# Side-chain swaps in a minibinder against a BppU N-terminal domain-containing protein

The target is a bacterial BppU N-terminal domain-containing protein.

Target sequence: MSDLKRMRGDTYADEFIIKSPVTGQPINITGYSFKLTVDTNKDPVDDTTNVYSLNGVIVDAANGRVEFSPSDVQADQIGKFYYDVQMLDGSGRKRTIVKAKYEFTQDITKT

Starting binder: EEEEQEEAEPTPENAEAVMQELIALAKKLGAGPDAYLTLVRRKDKNGNIVRVVIYLFYRPRDESQ

This is the structural model for those sequences.
């Protein structure tokens, strides 16, 4: 899997579409919730190195679509980090559905 | 991390083909209800999709316990 990348300060959404690998179709995520956490450490033992966390906004539950848009303060990062996404399904079961690197690169246009 | 993740550099243009390959791989590996295929689409300020990332997250069968 590739790294997630973002220009420093960008607030544009990443749309996650959650699909079943058995059917290849989106799953219905009605009643689910999602949390994305960025950390400097791949396997942190606690939250002390968290850079930020944010909740996903479900934009199309029937088609498995959730968006993550950091604030400009959250996205004010430069460097290589790690992130995961935790899904809480409708029965209360928590699962990690993504764990990867997250790179924030220096912008050129500052205005 | 114990889960196997397929590393790919898909483009918006080839994302469907890459997803079909990952679906076929997941079936070959015996992925079940604990596996997820996640498509990530980055939009620019105009709403154009400028980057995609595809994740296959699954647990080997022996880890399901």
């Amino acid at each position: 899997m590739s790294d997630l990348k973002r220009m420093r300060g960008d607030t544009y959404a990443d749309e996650f579409i959650i699909k079943s690998p058995v059917t290849g179709q989106p799953i219905n995520i009605t009643g689910y919730s999602f949390k994305l956490t960025v950390d400097t450490n791949k396997d942190p033992v606690d939250d002390t190195t968290n850079v930020y966390s944010l909740n996903g906004v479900i934009v199309d539950a029937a088609n498995g679509r959730v968006e993550f848009s950091p604030s400009d303060v959250q996205a004010d990062q430069i460097g290589k980090f790690y992130y995961d996404v935790q899904m809480l399904d409708g029965s209360g079961r928590k699962r990690t559905i993504v764990k990867a690197k997250y790179e924030f690169t220096q912008d050129i246009t500052k205005t | 991390e114990e889960e196997e993740q397929e590393e790919a550099e898909p483009t918006p243009e080839n994302a469907e083909a890459v997803m079909q390959e990952l679906i076929a791989l997941a079936k070959k590996l015996g992925a079940g209800p604990d596996a997820y295929l996640t498509l990530v689409r980055r939009k620019d300020k105009n709403g154009n999709i400028v980057r995609v990332v595809i994740y296959l997250f699954y647990r080997p069968r022996d880890e399901s316990q």

All structures and binding outcomes here are computed, and none has been checked by experiment.

## 1. Lys27→Phe

Lys27, in the binder's helix, rests against the target's loop residue Val22. In the prediction, swapping it for Phe seems to hurt binding, and the starting design stays the parent. The mutant has no reliable pose to inspect, but a rigid ring may fit poorly where a flexible lysine could adjust.

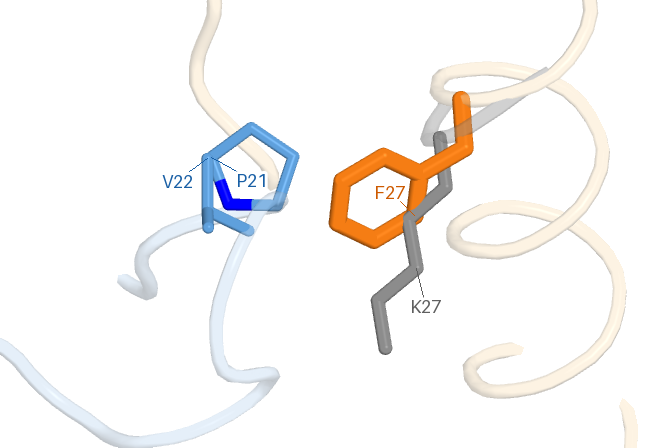
Lys27→Phe beside target Pro21 and Val22, with the old side chain gray, the new one orange and the target's residues blue. In every panel, a dashed line is a polar contact in that particular model; the text goes by what most predictions agree on, which may be fewer bonds.

## 2. Glu1→Gly and Ile23→Leu

The binder's Glu1 makes no lasting contact, while its helix residue Ile23 lies against target Gly24. Once both swaps are in the sequence, affinity is expected to be about unchanged, and neither is kept. Gly1 stays free, and Leu23 reaches target Pro21 as well as Gly24. Exchanging one aliphatic shape for another appears tolerable here.

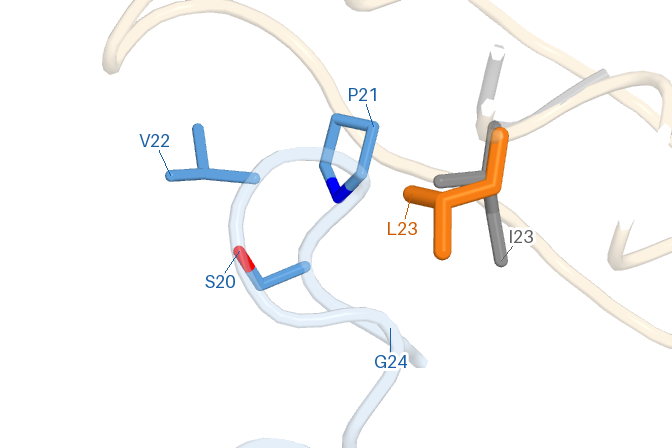
Ile23→Leu near target Ser20, Pro21, Val22 and Gly24.

## 3. Tyr36→Phe

Tyr36, on the binder's second strand, sits among target Ile18, Ile27, Met87, Arg95 and Ile97, and hydrogen-bonds to Arg95. With Phe in place, predicted binding is stronger, and this mutant becomes the parent. The ring keeps the same neighbors without the hydrogen bond, and binder Leu56 now meets target Pro21. In so greasy a pocket, the hydroxyl probably costs more to desolvate than its bond repays.

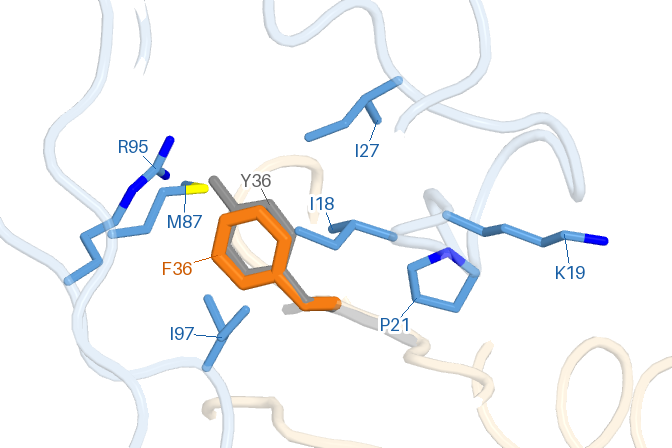
Tyr36→Phe among target Ile18, Ile27, Met87, Arg95 and Ile97.

## 4. Leu39→Ile

Binder Leu39, on the same strand, pairs its backbone with target Ile17 and leans on that side chain. After the swap to Ile, modelled affinity is far lower, and the parent stands. No dependable pose emerges. Ile normally suits a strand, so this is surprising; perhaps branching next to the backbone crowds the pairing.

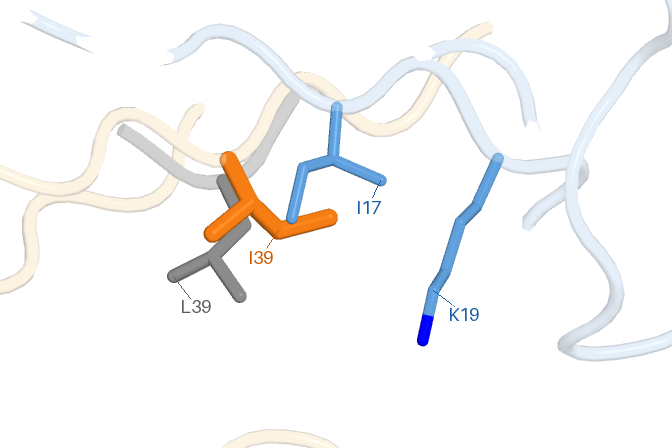
Leu39→Ile next to target Ile17 and Lys19.

## 5. Ala31→Val

Ala31, in a binder loop, just grazes target Val22. The calculation gives tighter binding for Val, which is carried forward. Val31 brushes both Pro21 and Val22 of the target, and elsewhere binder Arg42 gains a salt bridge to target Asp10. A little more hydrophobic bulk may seat the loop better, though such light contact hardly explains the gain.

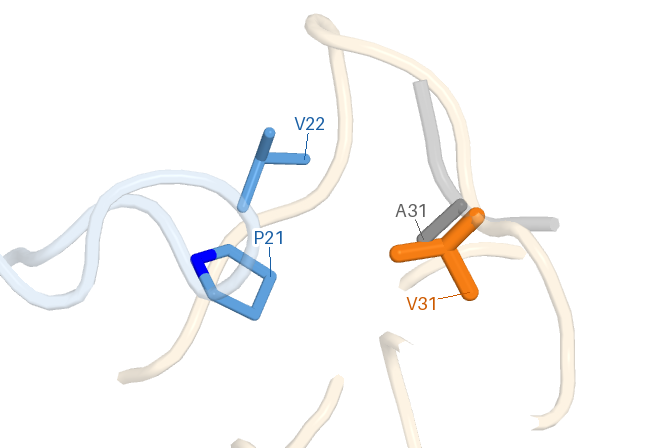
Ala31→Val beside target Pro21 and Val22.

## 6. Ala35→Ser and Arg41→Lys

The binder's loop residue Ala35 touches target Pro21. Its Arg41, on the second strand, pairs backbones and forms a salt bridge with target Glu15, lying along Ile17 and near the like-charged Arg65. Together the swaps seem to hurt predicted binding badly, and both are dropped. The complex has no trustworthy pose. Ser adds polarity beside a proline and Lys has less reach than Arg, but this mutant cannot separate those effects.

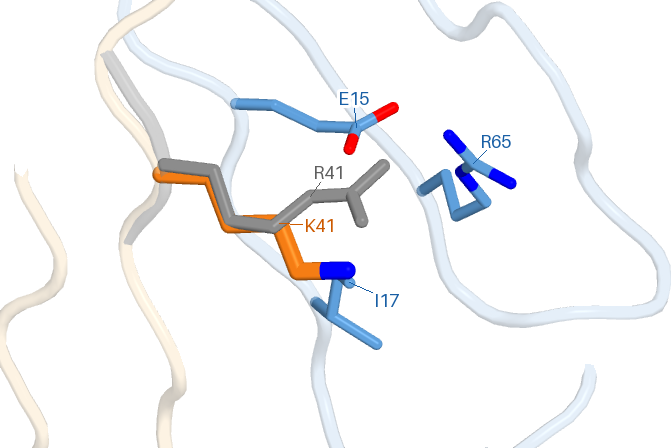
Arg41→Lys near target Glu15, Ile17 and Arg65.

## 7. Pro60→Leu

Pro60 lies in the binder's tail, with no persistent target contact. Once Leu is there, affinity is predicted to be much lower, so the proline stays. Leu60 makes no steady contact either, yet the interface shifts. Binder Gln5 and Glu7 find target Lys99 and Ser2, while binder Lys43 and Tyr55 lose hydrogen bonds to target Ala13 and Tyr83. The effect looks indirect, perhaps through the loss of proline's backbone restraint.

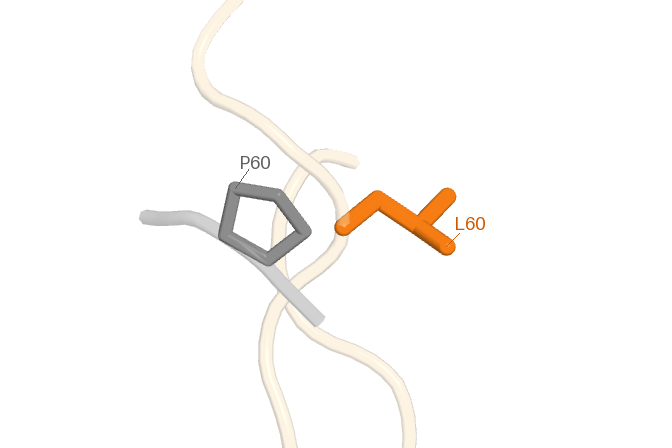
Pro60→Leu, with the old binder laid onto the new pose and no target residue close enough to draw.

## 8. Met19→Glu and Ala35→Ser

Met19, in the binder's helix, lies against target Lys19, and binder Ala35 against target Pro21. With both swaps in place, computed binding is weaker than the parent's, and neither is retained. Glu19 keeps its contact and adds a salt bridge to the lysine, whereas Ser35 only skims Pro21. Binder Arg42 also loses its bridge to target Asp10. The polar serine is a plausible liability, though it is not tested alone.

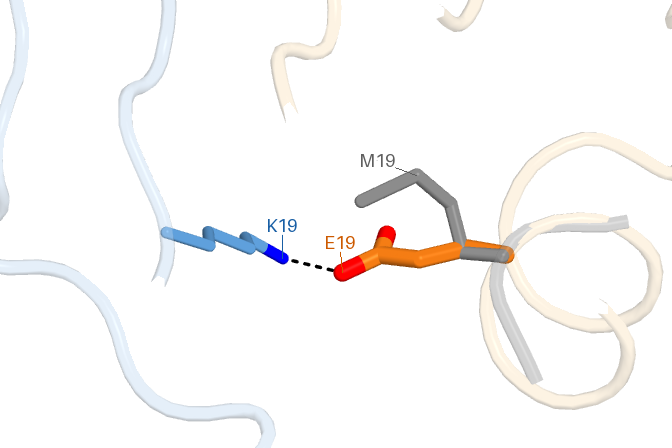
Met19→Glu beside target Lys19.

## 9. Leu56→Asp

Leu56, on the binder's third strand, contacts target Pro21. After the swap to Asp, expected affinity is far lower, and the parent is kept. Asp56 has no stable partner, and binder Ala35 leaves Pro21 too. A short, charged side chain probably cannot replace the nonpolar surface that covers the proline ring.

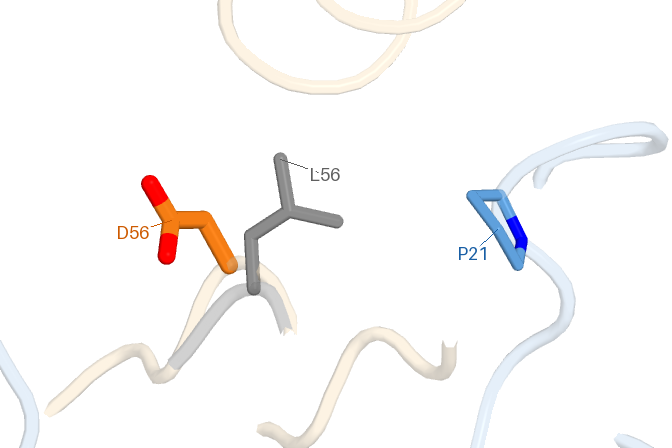
Leu56→Asp near target Pro21.

## 10. Pro33→Leu

Pro33, in the loop before the binder's second strand, lightly touches target Val22. Much weaker binding is computed for Leu, and it is set aside. Leu33 makes no steady contact and binder Ala26 loses target Pro21, although the backbone of binder Asp34 gains a hydrogen bond to target Arg95. The proline likely matters for shaping the turn.

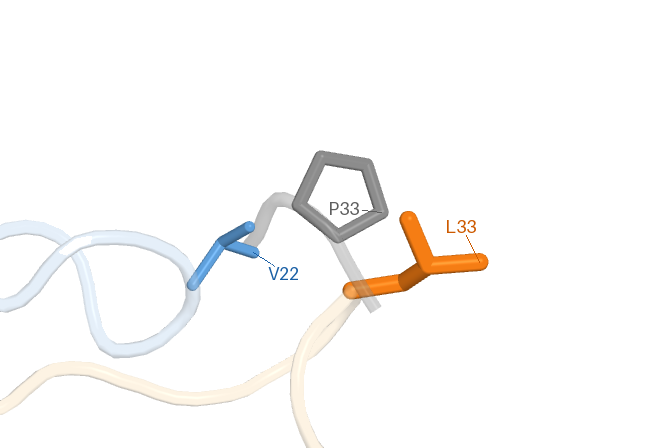
Pro33→Leu near target Val22.

## 11. Val31→Gln

Binder Val31 brushes target Pro21 and Val22 from the same loop. In the model, Gln seems to hurt binding severely, so Val remains. Gln31 holds neither contact, binder Asp34 loses its salt bridge to target Arg95, and binder Phe36 slips off target Ile27. With Val ahead of both Ala and Gln, the position appears to prefer compact hydrophobic bulk.

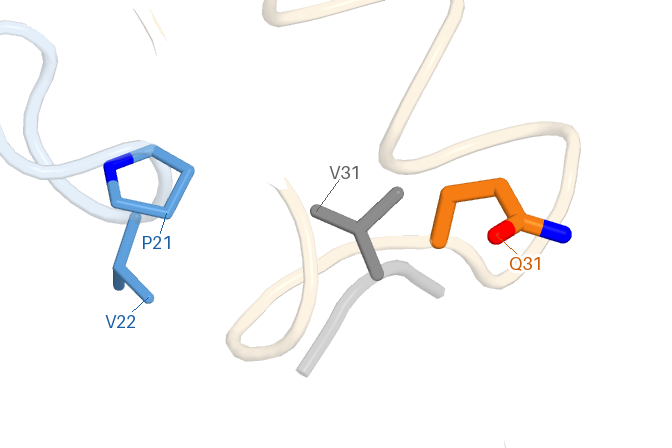
Val31→Gln beside target Pro21 and Val22.

## 12. Arg42→Lys

Arg42, on the binder's second strand, forms salt bridges with target Asp10 and Asp14, hydrogen-bonds to the backbone of Lys5, and lies against Arg6 despite their like charges. Once Lys replaces it, predicted affinity drops sharply, and the swap is discarded. Lys42 keeps Asp10 and Arg6 but loses Asp14 and Lys5. Charge alone seems insufficient: the broad guanidinium can serve several partners at once.

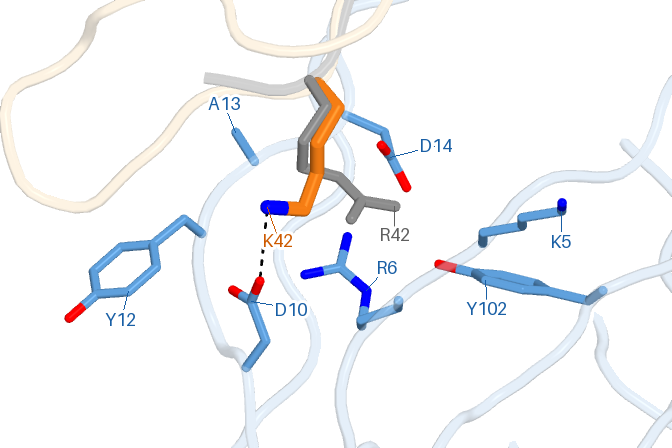
Arg42→Lys among target Lys5, Arg6, Asp10 and Asp14.

## 13. Leu37→Asn

Binder Leu37 pairs its backbone with target Lys19, while its side chain covers Lys19 and Pro21. With Asn in place, modelled binding is far weaker than the parent's, and Leu stays. The backbone pairing survives, but the side-chain contacts vanish, and binder Ala26 and Leu56 also come away from Pro21. Leu37 probably organizes the hydrophobic cluster around that proline.

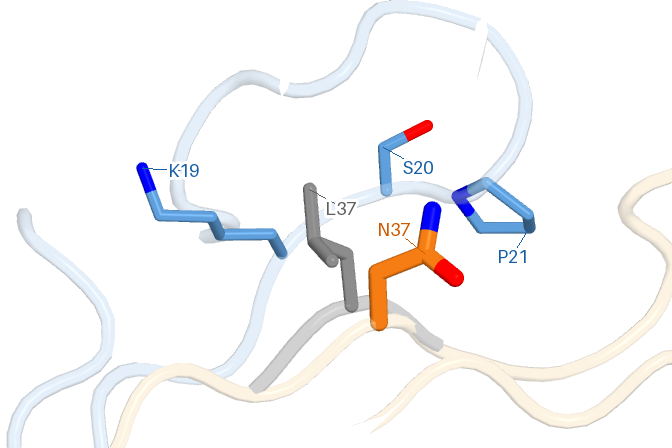
Leu37→Asn next to target Lys19, Ser20 and Pro21.

## 14. Arg41→Lys and Tyr55→Arg

Binder Arg41 engages target Glu15 and Ile17. Tyr55, on the binder's third strand, touches target Ser2, Val98 and Ala100 and hydrogen-bonds to Tyr83. After the two swaps, computed affinity is much lower, and the parent is unchanged. No convincing pose is found. Arg55 would put a charge on a largely nonpolar patch, but Lys41 also appears in the sixth mutant, which likewise lacks a pose, so either could be responsible.

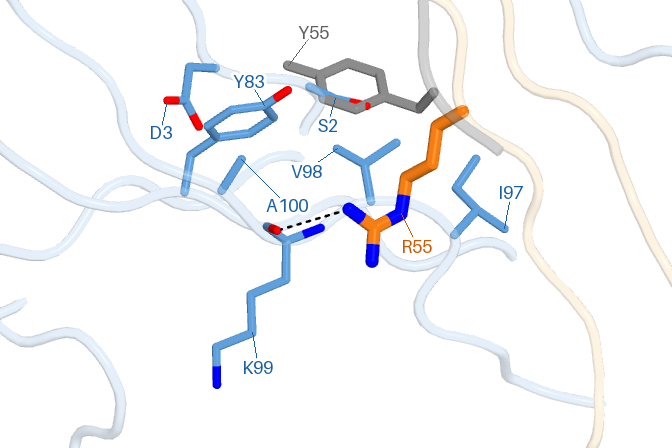
Tyr55→Arg near target Ser2, Tyr83, Val98 and Ala100.

## 15. Phe36→Gly

In the parent, binder Phe36 nestles among target Ile27, Met87, Arg95 and Ile97. Far weaker binding is calculated for Gly, so Phe is retained. The mutant settles into no reliable pose. Removing the ring would empty the pocket and loosen the strand, which suggests that the ring is the useful part of both Tyr and Phe.

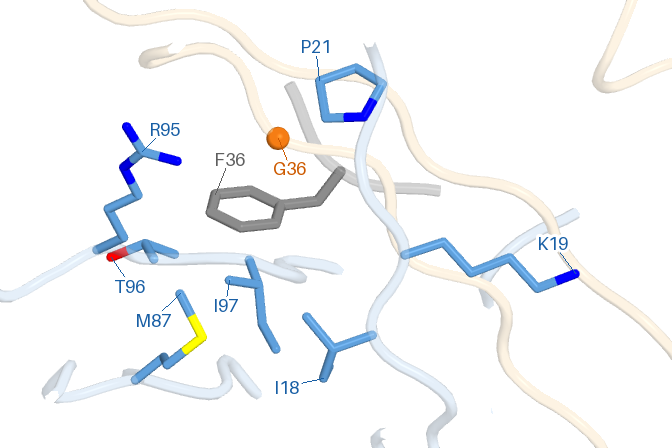
Phe36→Gly among target Ile18, Met87, Arg95 and Ile97.

## 16. Met19→Glu and Phe57→Arg

Binder Met19 rests on target Lys19, and Phe57, on the third strand, lies over target Thr96 and Ile97. The pair of swaps seems to help predicted binding, and this mutant becomes the parent. Glu19 again bridges to the lysine, while Arg57 keeps the ring's contacts and adds a hydrogen bond to the Thr96 backbone. Elsewhere, binder Glu3 and Gln5 pick up target Arg95 and Lys99, and binder Arg42 gives up target Asp10. Both new side chains appear to add a polar bond without sacrificing packing, but neither can take the credit alone.

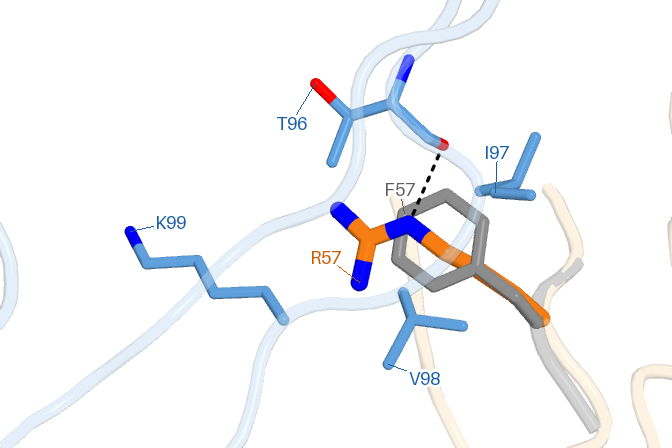
Phe57→Arg beside target Thr96, Ile97, Val98 and Lys99.

## The final design and what the target wants

The sixteenth mutant is the best overall, carrying Met19→Glu, Ala31→Val, Tyr36→Phe and Phe57→Arg. It is predicted to bind far better than the starting design, with a confidently modelled interface.

Final binder: EEEEQEEAEPTPENAEAVEQELIALAKKLGVGPDAFLTLVRRKDKNGNIVRVVIYLRYRPRDESQ

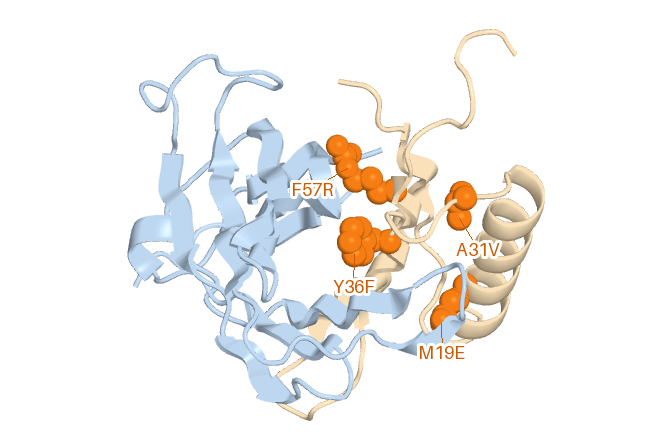
The final complex, with the target pale blue, the binder pale orange and the side chains that differ from the start as orange spheres.

The predictions favor a binder that extends the target's sheet, pairing binder positions 37, 39 and 41 with target Lys19, Ile17 and Glu15. Along that strand they favor Phe at 36 for the hydrophobic pocket, Leu at 37 and 39, and Arg at 42 to reach target Asp14 and the Lys5 backbone. Around target Pro21 and Val22 they favor nonpolar binder residues: Val31, Leu56 and probably Ala35.

At the edges, the models support binder Glu19 facing target Lys19 together with Arg57 over target Thr96. Binder Arg41 and Tyr55 are worth keeping, although neither is tested alone.

The changes they disfavor are polar groups in the cluster around Pro21, an emptied pocket at binder position 36, Phe at 27, and Leu in place of Pro33 or Pro60, which make little or no contact. Even conservative swaps need caution on the pairing strand, where Leu39→Ile and Arg42→Lys each carry a large predicted cost.